# Reshaping a nanobody against UPF0122 protein KQ51_00102

Our target is UPF0122 protein KQ51_00102, from an unclassified Candidatus Izimaplasma.

The target sequence, possibly one domain of the protein: MNILEKSIELISLYDLYQELLTDKQKSYFESYYYDDYSLQEISDNNNVSRNAVHDLLKRTAKKLNDLESALHLKEENKKRQIIISKIRDINDNEDITNLINELEKVE

Our starting nanobody, numbered sequentially along the chain: QVQLQESGGGLVQAGGSLRLSCAGSGRIASLYVLAWFRQAPGKEREFVSSILTEGGSTVYRDSVKGRFTIARDNAANAVYLQMNSLKPEDTAVYYCAADYGGDGDHYWGQGTQVTVSS

In silico complex, binder last:
């Protein structure tokens, strides 16, 4: 995956794992991916080289992917949602519907 | 697979409002995250806003905070982007995108044009 390509996939991983990142990693990620600051703008704002910003963003993207490869939180959510969908398809009981709605909130 | 379709775009005067909607062929509630991106002519696609399936947490790019609101409606199987106080720089094709998680795939709609005249 292109580590600097703006994509929904990196945003998803960031949401899951951001608390395992340093404050600097979070700040640069959000500036680049949420606010579309250029590498040069982030460099200027933080008084570091453009290459340092690029390298930190690259390491951040790699760390997010490595965390998912080890922990599978995103993959497990997908498996869980597939099962919930199947239950909803065969269910006609309001009490069960309420429990399913509660289960989705826990995630 | 999930198919996403945006609607609600159009031409509006600066200061005006539009509401975009993103509807899916599958259950929107099953998506881990749904986000709006936009792309102006000659520019790269940029993030606008996102909403999580669980908890309903929202994120906005700084330039739209206070003007745009993202909301989910599971009963209507749709996610909306309410855009107020529109500016000419908001002119772009707006795309919704979604990620189920787990398989590395993501899904994009075809886009809806928003044009803000000064």
């Amino acid at each position: 995956m292109n580590i600097l390509e703006k994509s929904i996939e990196l945003i998803s991983l960031y949401d899951l794992y951001q608390e395992l990142l340093t404050d600097k990693q979070k700040s640069y990620f959000e500036s680049y991916y949420y606010d579309d600051y250029s590498l040069q703008e982030i460099s200027d704002n933080n008084n570091v080289s453009r290459n340092a910003v690029h390298d930190l963003l690259k390491r951040t993207a790699k760390k997010l992917n490595d965390l998912e490869s080890a922990l599978h939180l995103k993959e497990e959510n997908k498996k869980r949602q597939i099962i919930i969908s199947k239950i909803r398809d065969i269910n006609d009981n309001e009490d069960i519907t309420n429990l399913i709605n509660e289960l989705e909130k826990v995630e | 697979q999930v198919q996403l379709q945006e609607s609600g775009g159009g031409l509006v005067q600066a200061g005006g409002s539009l509401r975009l909607s993103c509807a899916g062929s599958g259950r929107i509630a099953s998506l881990y995250v749904l986000a709006w991106f936009r792309q102006a002519p000659g520019k790269e696609r940029e993030f606008v806003s996102s909403i999580l399936t669980e908890g309903g947490s929202t994120v906005y790019r700084d330039s739209v905070k206070g003007r745009f609101t993202i909301a989910r409606d599971n009963a209507a199987n749709a996610v909306y982007l309410q855009m107020n106080s529109l500016k000419p720089e908001d002119t772009a094709v707006y795309y919704c995108a979604a990620d189920y998680g787990g398989d590395g795939d993501h899904y994009w709609g075809q886009g809806t044009q928003v044009t803000v005249s000064s």

Every structure and binding outcome here is a prediction from a computed model, not a measurement.

## 1. V33→Q

Assuming the binder acquires V33→Q, we predict a less stable complex. In CDR1, V33 rests against target I8 and S12. With glutamine, the model finds no reliable binding arrangement, perhaps because a longer, polar side chain fits poorly beside that isoleucine. We keep valine.

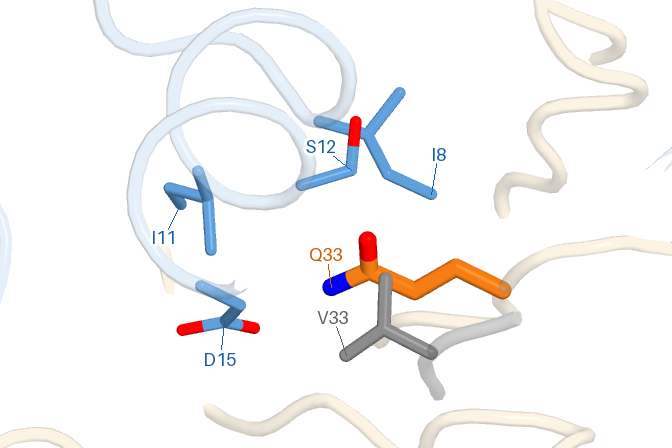
Binder V33→Q near target I8, I11, S12 and D15, with the old side chain gray, the new one orange and target residues blue. In every panel, a dashed line is a polar contact in that particular model; the discussion ignores those that don't recur across predictions.

## 2. D99→E

We check D99→E in silico, and it looks like a wash. In CDR3, D99 touches target I8, hydrogen-bonds to S12 and forms a salt bridge with K74. Glutamate retains only the bridge, while contacts elsewhere come and go. The parent sequence, our best so far, stays unchanged.

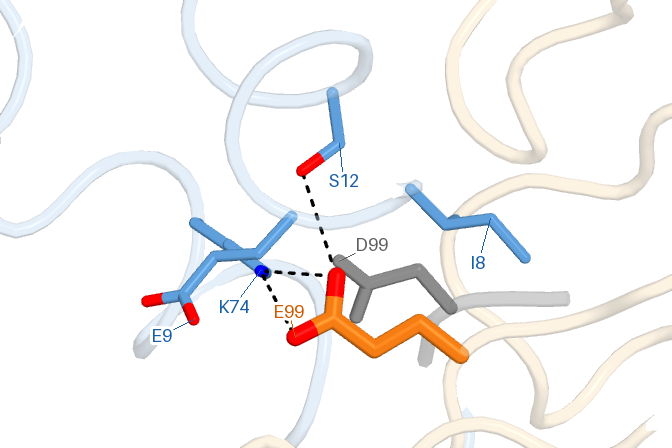
Binder D99→E beside target I8, E9, S12 and K74.

## 3. A97→W/G104→R

The A97→W/G104→R mutant should, by prediction, bind less tightly than the parent sequence. Both positions are in CDR3, where A97 sits against target I8 and G104 grazes E9. The mutant cannot be placed with confidence. Crowding is plausible, but we cannot single out either substitution, and we keep neither.

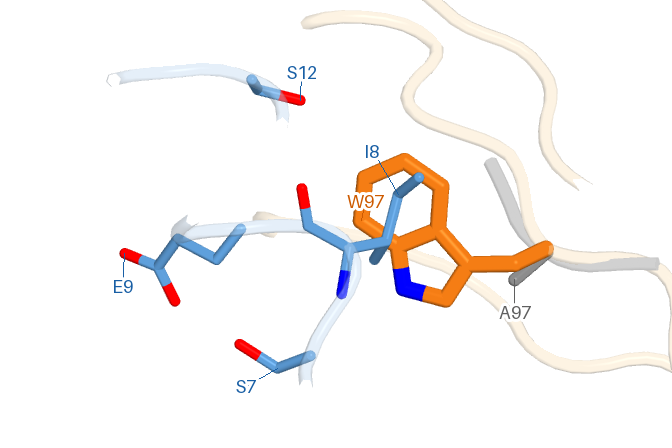
Binder A97→W, overlaid on the parent's pose, with target S7, I8, E9 and S12.

## 4. A29→Y/S57→R

With A29→Y/S57→R, we expect a more stable complex. In CDR1, A29 only brushes target Q81, whereas tyrosine reaches R88 and lies against it. In CDR2, S57 has no lasting contact, whereas arginine forms a salt bridge with target D15. Either or both may help, and this mutant becomes the parent sequence.

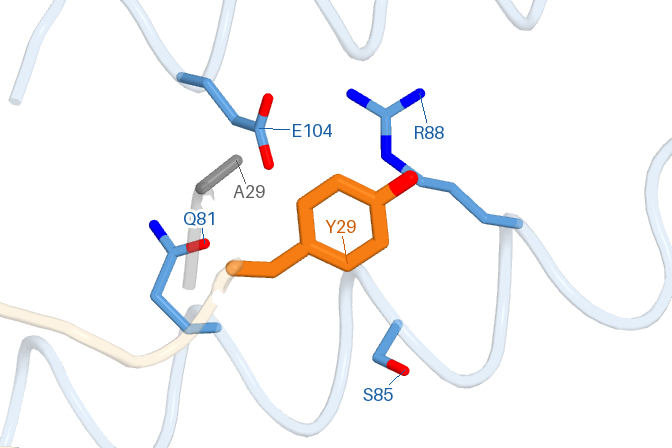
Binder A29→Y near target Q81, S85, R88 and E104.

## 5. R57→H

Run R57→H through the model and it looks like a downgrade. We give up the arginine that pairs with target D15, and the binding arrangement becomes uncertain. Histidine is shorter and mostly uncharged at neutral pH, so reach and charge probably matter here. Arginine stays.

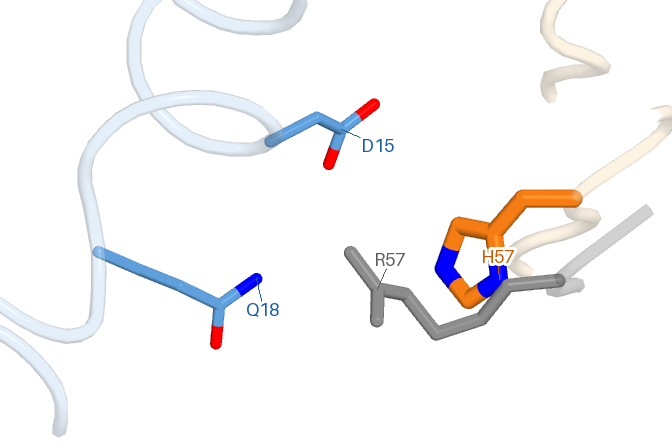
Binder R57→H beside target D15 and Q18.

## 6. D99→P

The D99→P mutant is predicted to bind far less tightly than the parent sequence. Aspartate touches target I8 and bonds with S12 and K74; with proline, no convincing complex emerges. Proline removes the negative charge and constrains the CDR3 backbone, and either could be costly. We discard it.

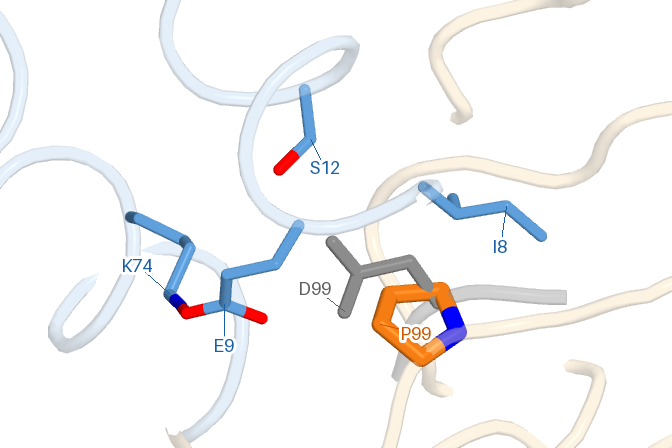
Binder D99→P with target I8, E9, S12 and K74.

## 7. S50→E/G101→A

If the binder takes on S50→E/G101→A, we predict a much less stable complex. S50 in CDR2 lightly touches target I11, and G101 in CDR3 skims K74 and K78. The model cannot settle on a placement. A charge beside hydrophobic I11 may be unfavorable, but this pair cannot tell us which substitution is responsible. We drop both.

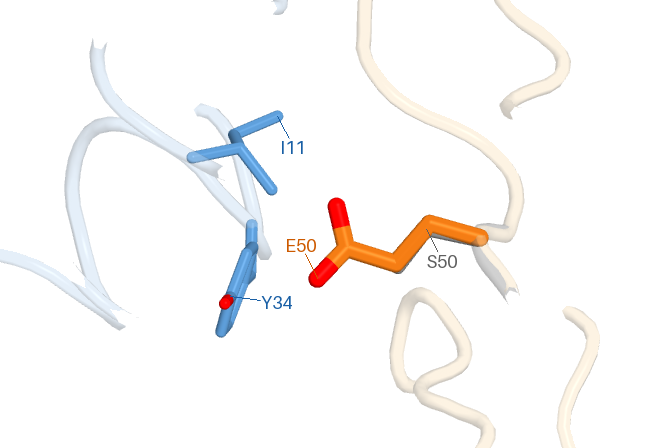
Binder S50→E, overlaid on the parent's pose, near target I11 and Y34.

## 8. D99→E

Checked in silico on the current parent sequence, D99→E looks like an upgrade. Glutamate again gives up target I8 and S12, but now bridges both K74 and K78. Binder Y32 also shifts from target S12 and L16 toward K78.

Why was this a wash before? The parent now carries Y29 and R57, and the extra reach may pay off only when the binder sits where both lysines are accessible. We keep E99.

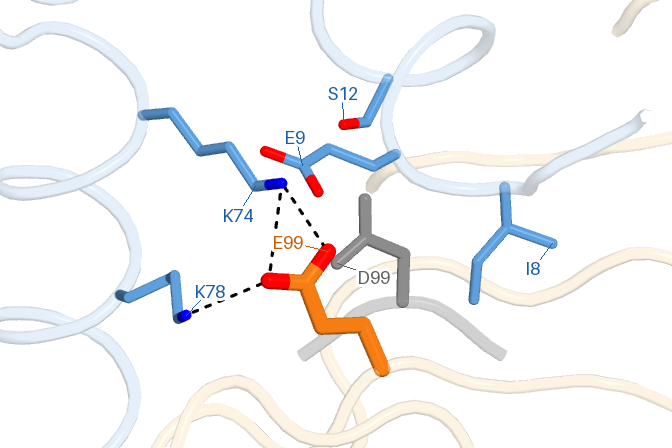
Binder D99→E among target I8, E9, S12, K74 and K78.

## 9. H106→Y

We expect the H106→Y mutant to bind far less tightly than the parent sequence. This CDR3 histidine leans on target I8, and with tyrosine we get no dependable model of the complex. The contacts do not tell us why. Histidine stays in this parent.

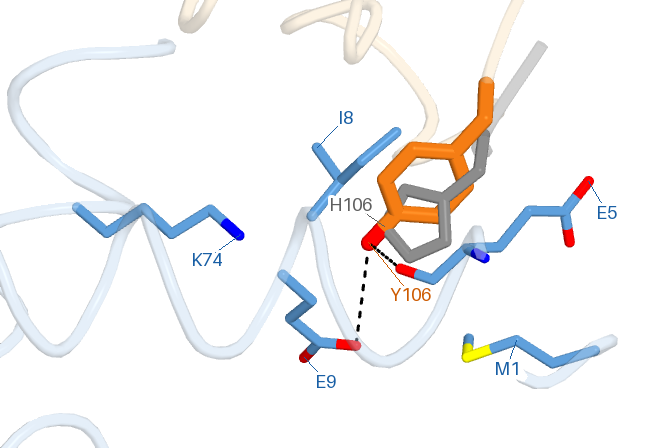
Binder H106→Y near target M1, E5, I8, E9 and K74.

## 10. Y32→R

Given Y32→R, the complex is predicted to be much less stable. In CDR1, Y32 lies against target K74, N77 and K78 and hydrogen-bonds to N77. Arginine leaves the docking uncertain, probably because it removes the ring and brings a positive charge to two lysines. We retain tyrosine.

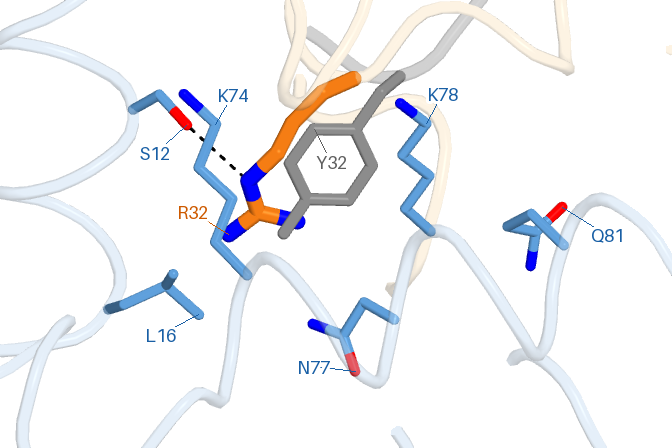
Binder Y32→R among target S12, L16, K74, N77, K78 and Q81.

## 11. G101→A

We model G101→A alone, and it looks like an upgrade. Glycine hardly reaches target K78 and I82, while alanine's methyl group nestles against both, plausibly filling a small gap. Binder D103 gains a backbone hydrogen bond to target K78, though a few contacts elsewhere disappear.

This casts suspicion on S50→E in the earlier pair, although the parent has changed since. We carry A101 forward.

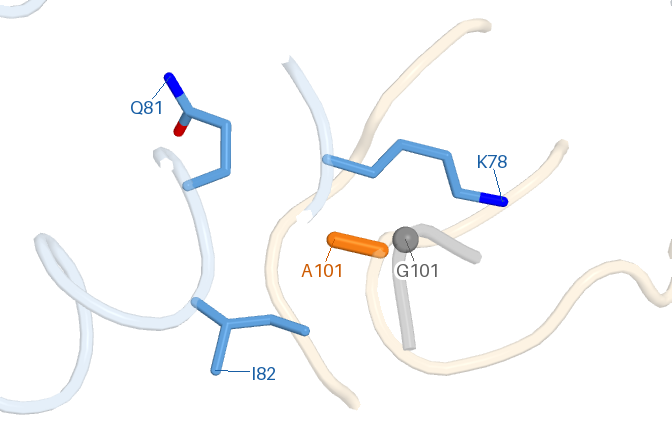
Binder G101→A beside target K78, Q81 and I82.

## 12. S30→G

The S30→G mutant should bind less tightly than the parent sequence, according to the model. In CDR1, serine grazes target Q81 and S85. Glycine gains a backbone hydrogen bond to S85, and binder Y29 picks up target S85 and D89, but binder D103 loses its bond to K78. These contacts do not readily explain the decline; a more flexible loop might. We keep serine.

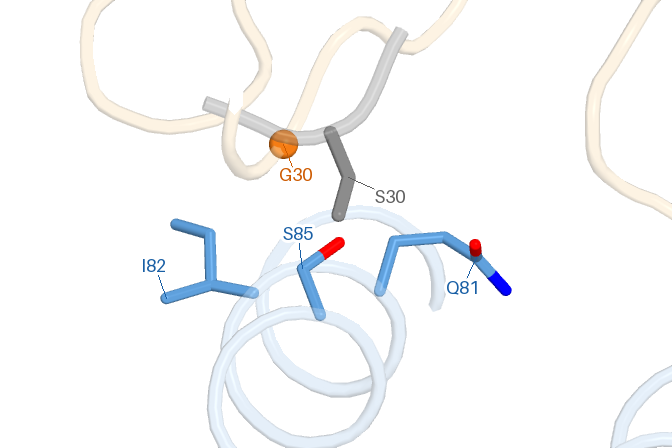
Binder S30→G near target Q81, I82 and S85.

## 13. E54→G/A101→V

Assuming the binder acquires E54→G/A101→V, predicted stability stays about the same. In CDR2, E54 hydrogen-bonds to target N77 and pairs with R80, and glycine loses both interactions. Valine at 101 adds target Q81 to the contacts with K78 and I82. The substitutions may offset each other, or each may matter little. We adopt neither.

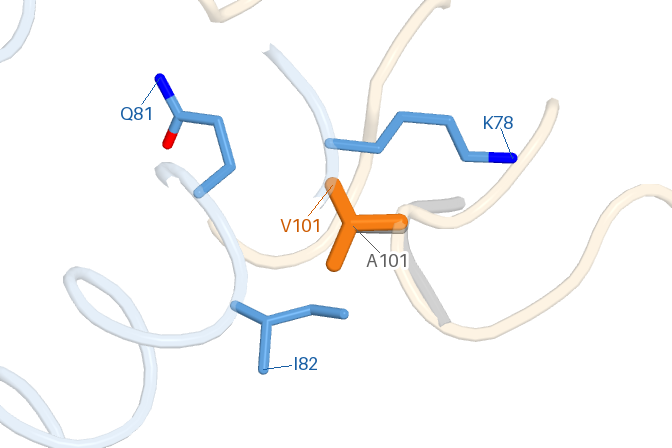
Binder A101→V with target K78, Q81 and I82.

## 14. L52→I

In silico, L52→I looks like an upgrade. Both side chains at this CDR2 position sit against target S12 and D15, so the local contacts offer no explanation. Branching closer to the backbone may subtly reposition the binder, whose R27 gains a salt bridge with target D89. I52 joins the parent sequence.

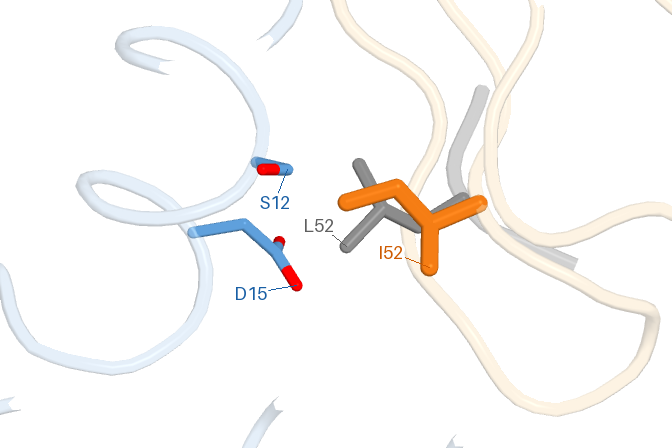
Binder L52→I beside target S12 and D15.

## 15. H106→Y

The H106→Y mutant is now predicted to bind more tightly than the parent sequence. Histidine contacts target I8 and E9, while tyrosine lies on E5 and I8. Binder A35 gains target I8, and framework residues F37 and R45 gain target L4. Binder E99 also loses an unfavorable close approach to target E9.

Recall how badly this substitution fared before we added A101 and I52. Those changes may have let the binder sit in a way that accommodates the larger ring. We keep Y106.

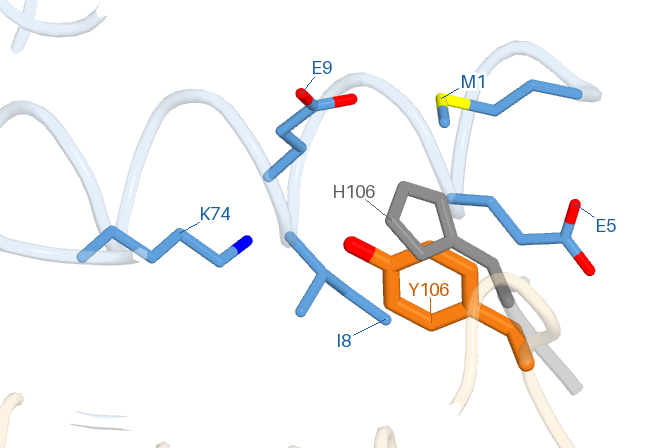
Binder H106→Y among target M1, E5, I8, E9 and K74.

## 16. T53→I/E54→G

With T53→I/E54→G in CDR2, we predict a more stable complex. Yet isoleucine touches target Q81 less than threonine does, and glycine surrenders the bonds to N77 and R80. Binder G55 also loses a backbone bond to target E104.

The gains are elsewhere: binder R57 hydrogen-bonds to the backbone of target E107, and binder Y100 meets I82. Perhaps the loop settles differently, though we cannot credit either substitution alone. We keep both.

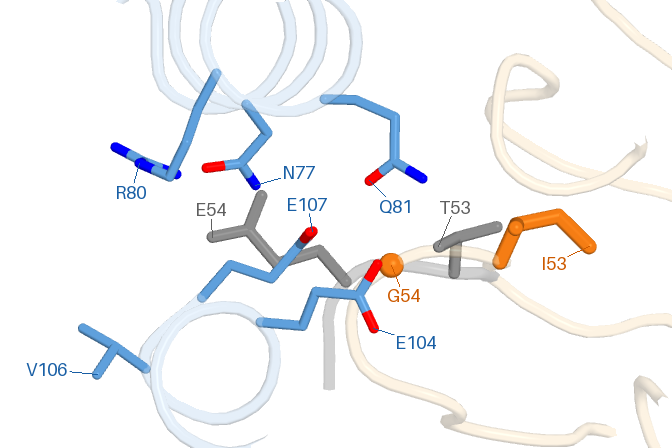
Binder T53→I/E54→G near target N77, R80, Q81, E104, V106 and E107.

## What this target wants

Our best design carries A29→Y/L52→I/T53→I/E54→G/S57→R/D99→E/G101→A/H106→Y. It is predicted to bind far better than the starting nanobody, with a confidently modelled interface.

Its sequence: QVQLQESGGGLVQAGGSLRLSCAGSGRIYSLYVLAWFRQAPGKEREFVSSIIIGGGRTVYRDSVKGRFTIARDNAANAVYLQMNSLKPEDTAVYYCAAEYAGDGDYYWGQGTQVTVSS

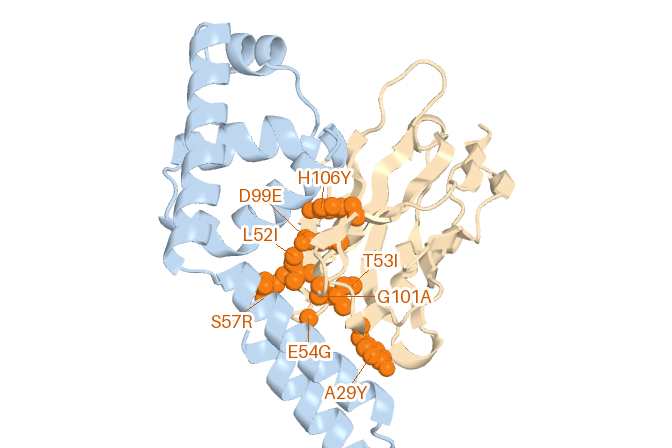
The whole final complex, with the target pale blue, the binder pale orange and side chains that differ from the start as orange spheres.

The predictions favor close, largely nonpolar packing along the target helix bearing L4, I8, I11 and S12. Binder V33, A35, F37, F47 and I52 supply it, joined by aromatic Y106 and W108. Framework residues R61 and D62, untested here, hold target D35 and D36.

Around that patch, the models favor long side chains of complementary charge: binder R57 for target D15 and E107, and binder E99 for target K74 and K78. They also favor tyrosine at 32 against target K74, N77 and K78, and a small nonpolar residue at 101 against I82. Binder Y29, never tested alone, covers target S85, R88 and D89.

The predictions argue against glutamine at binder position 33, arginine at 32, histidine at 57, proline at 99 and glycine at 30. Less certainly, they discourage a negative charge at 50 and added bulk at 97 or 104. And they favor retesting as the parent changes, since E99 and Y106 help only once other substitutions are in place.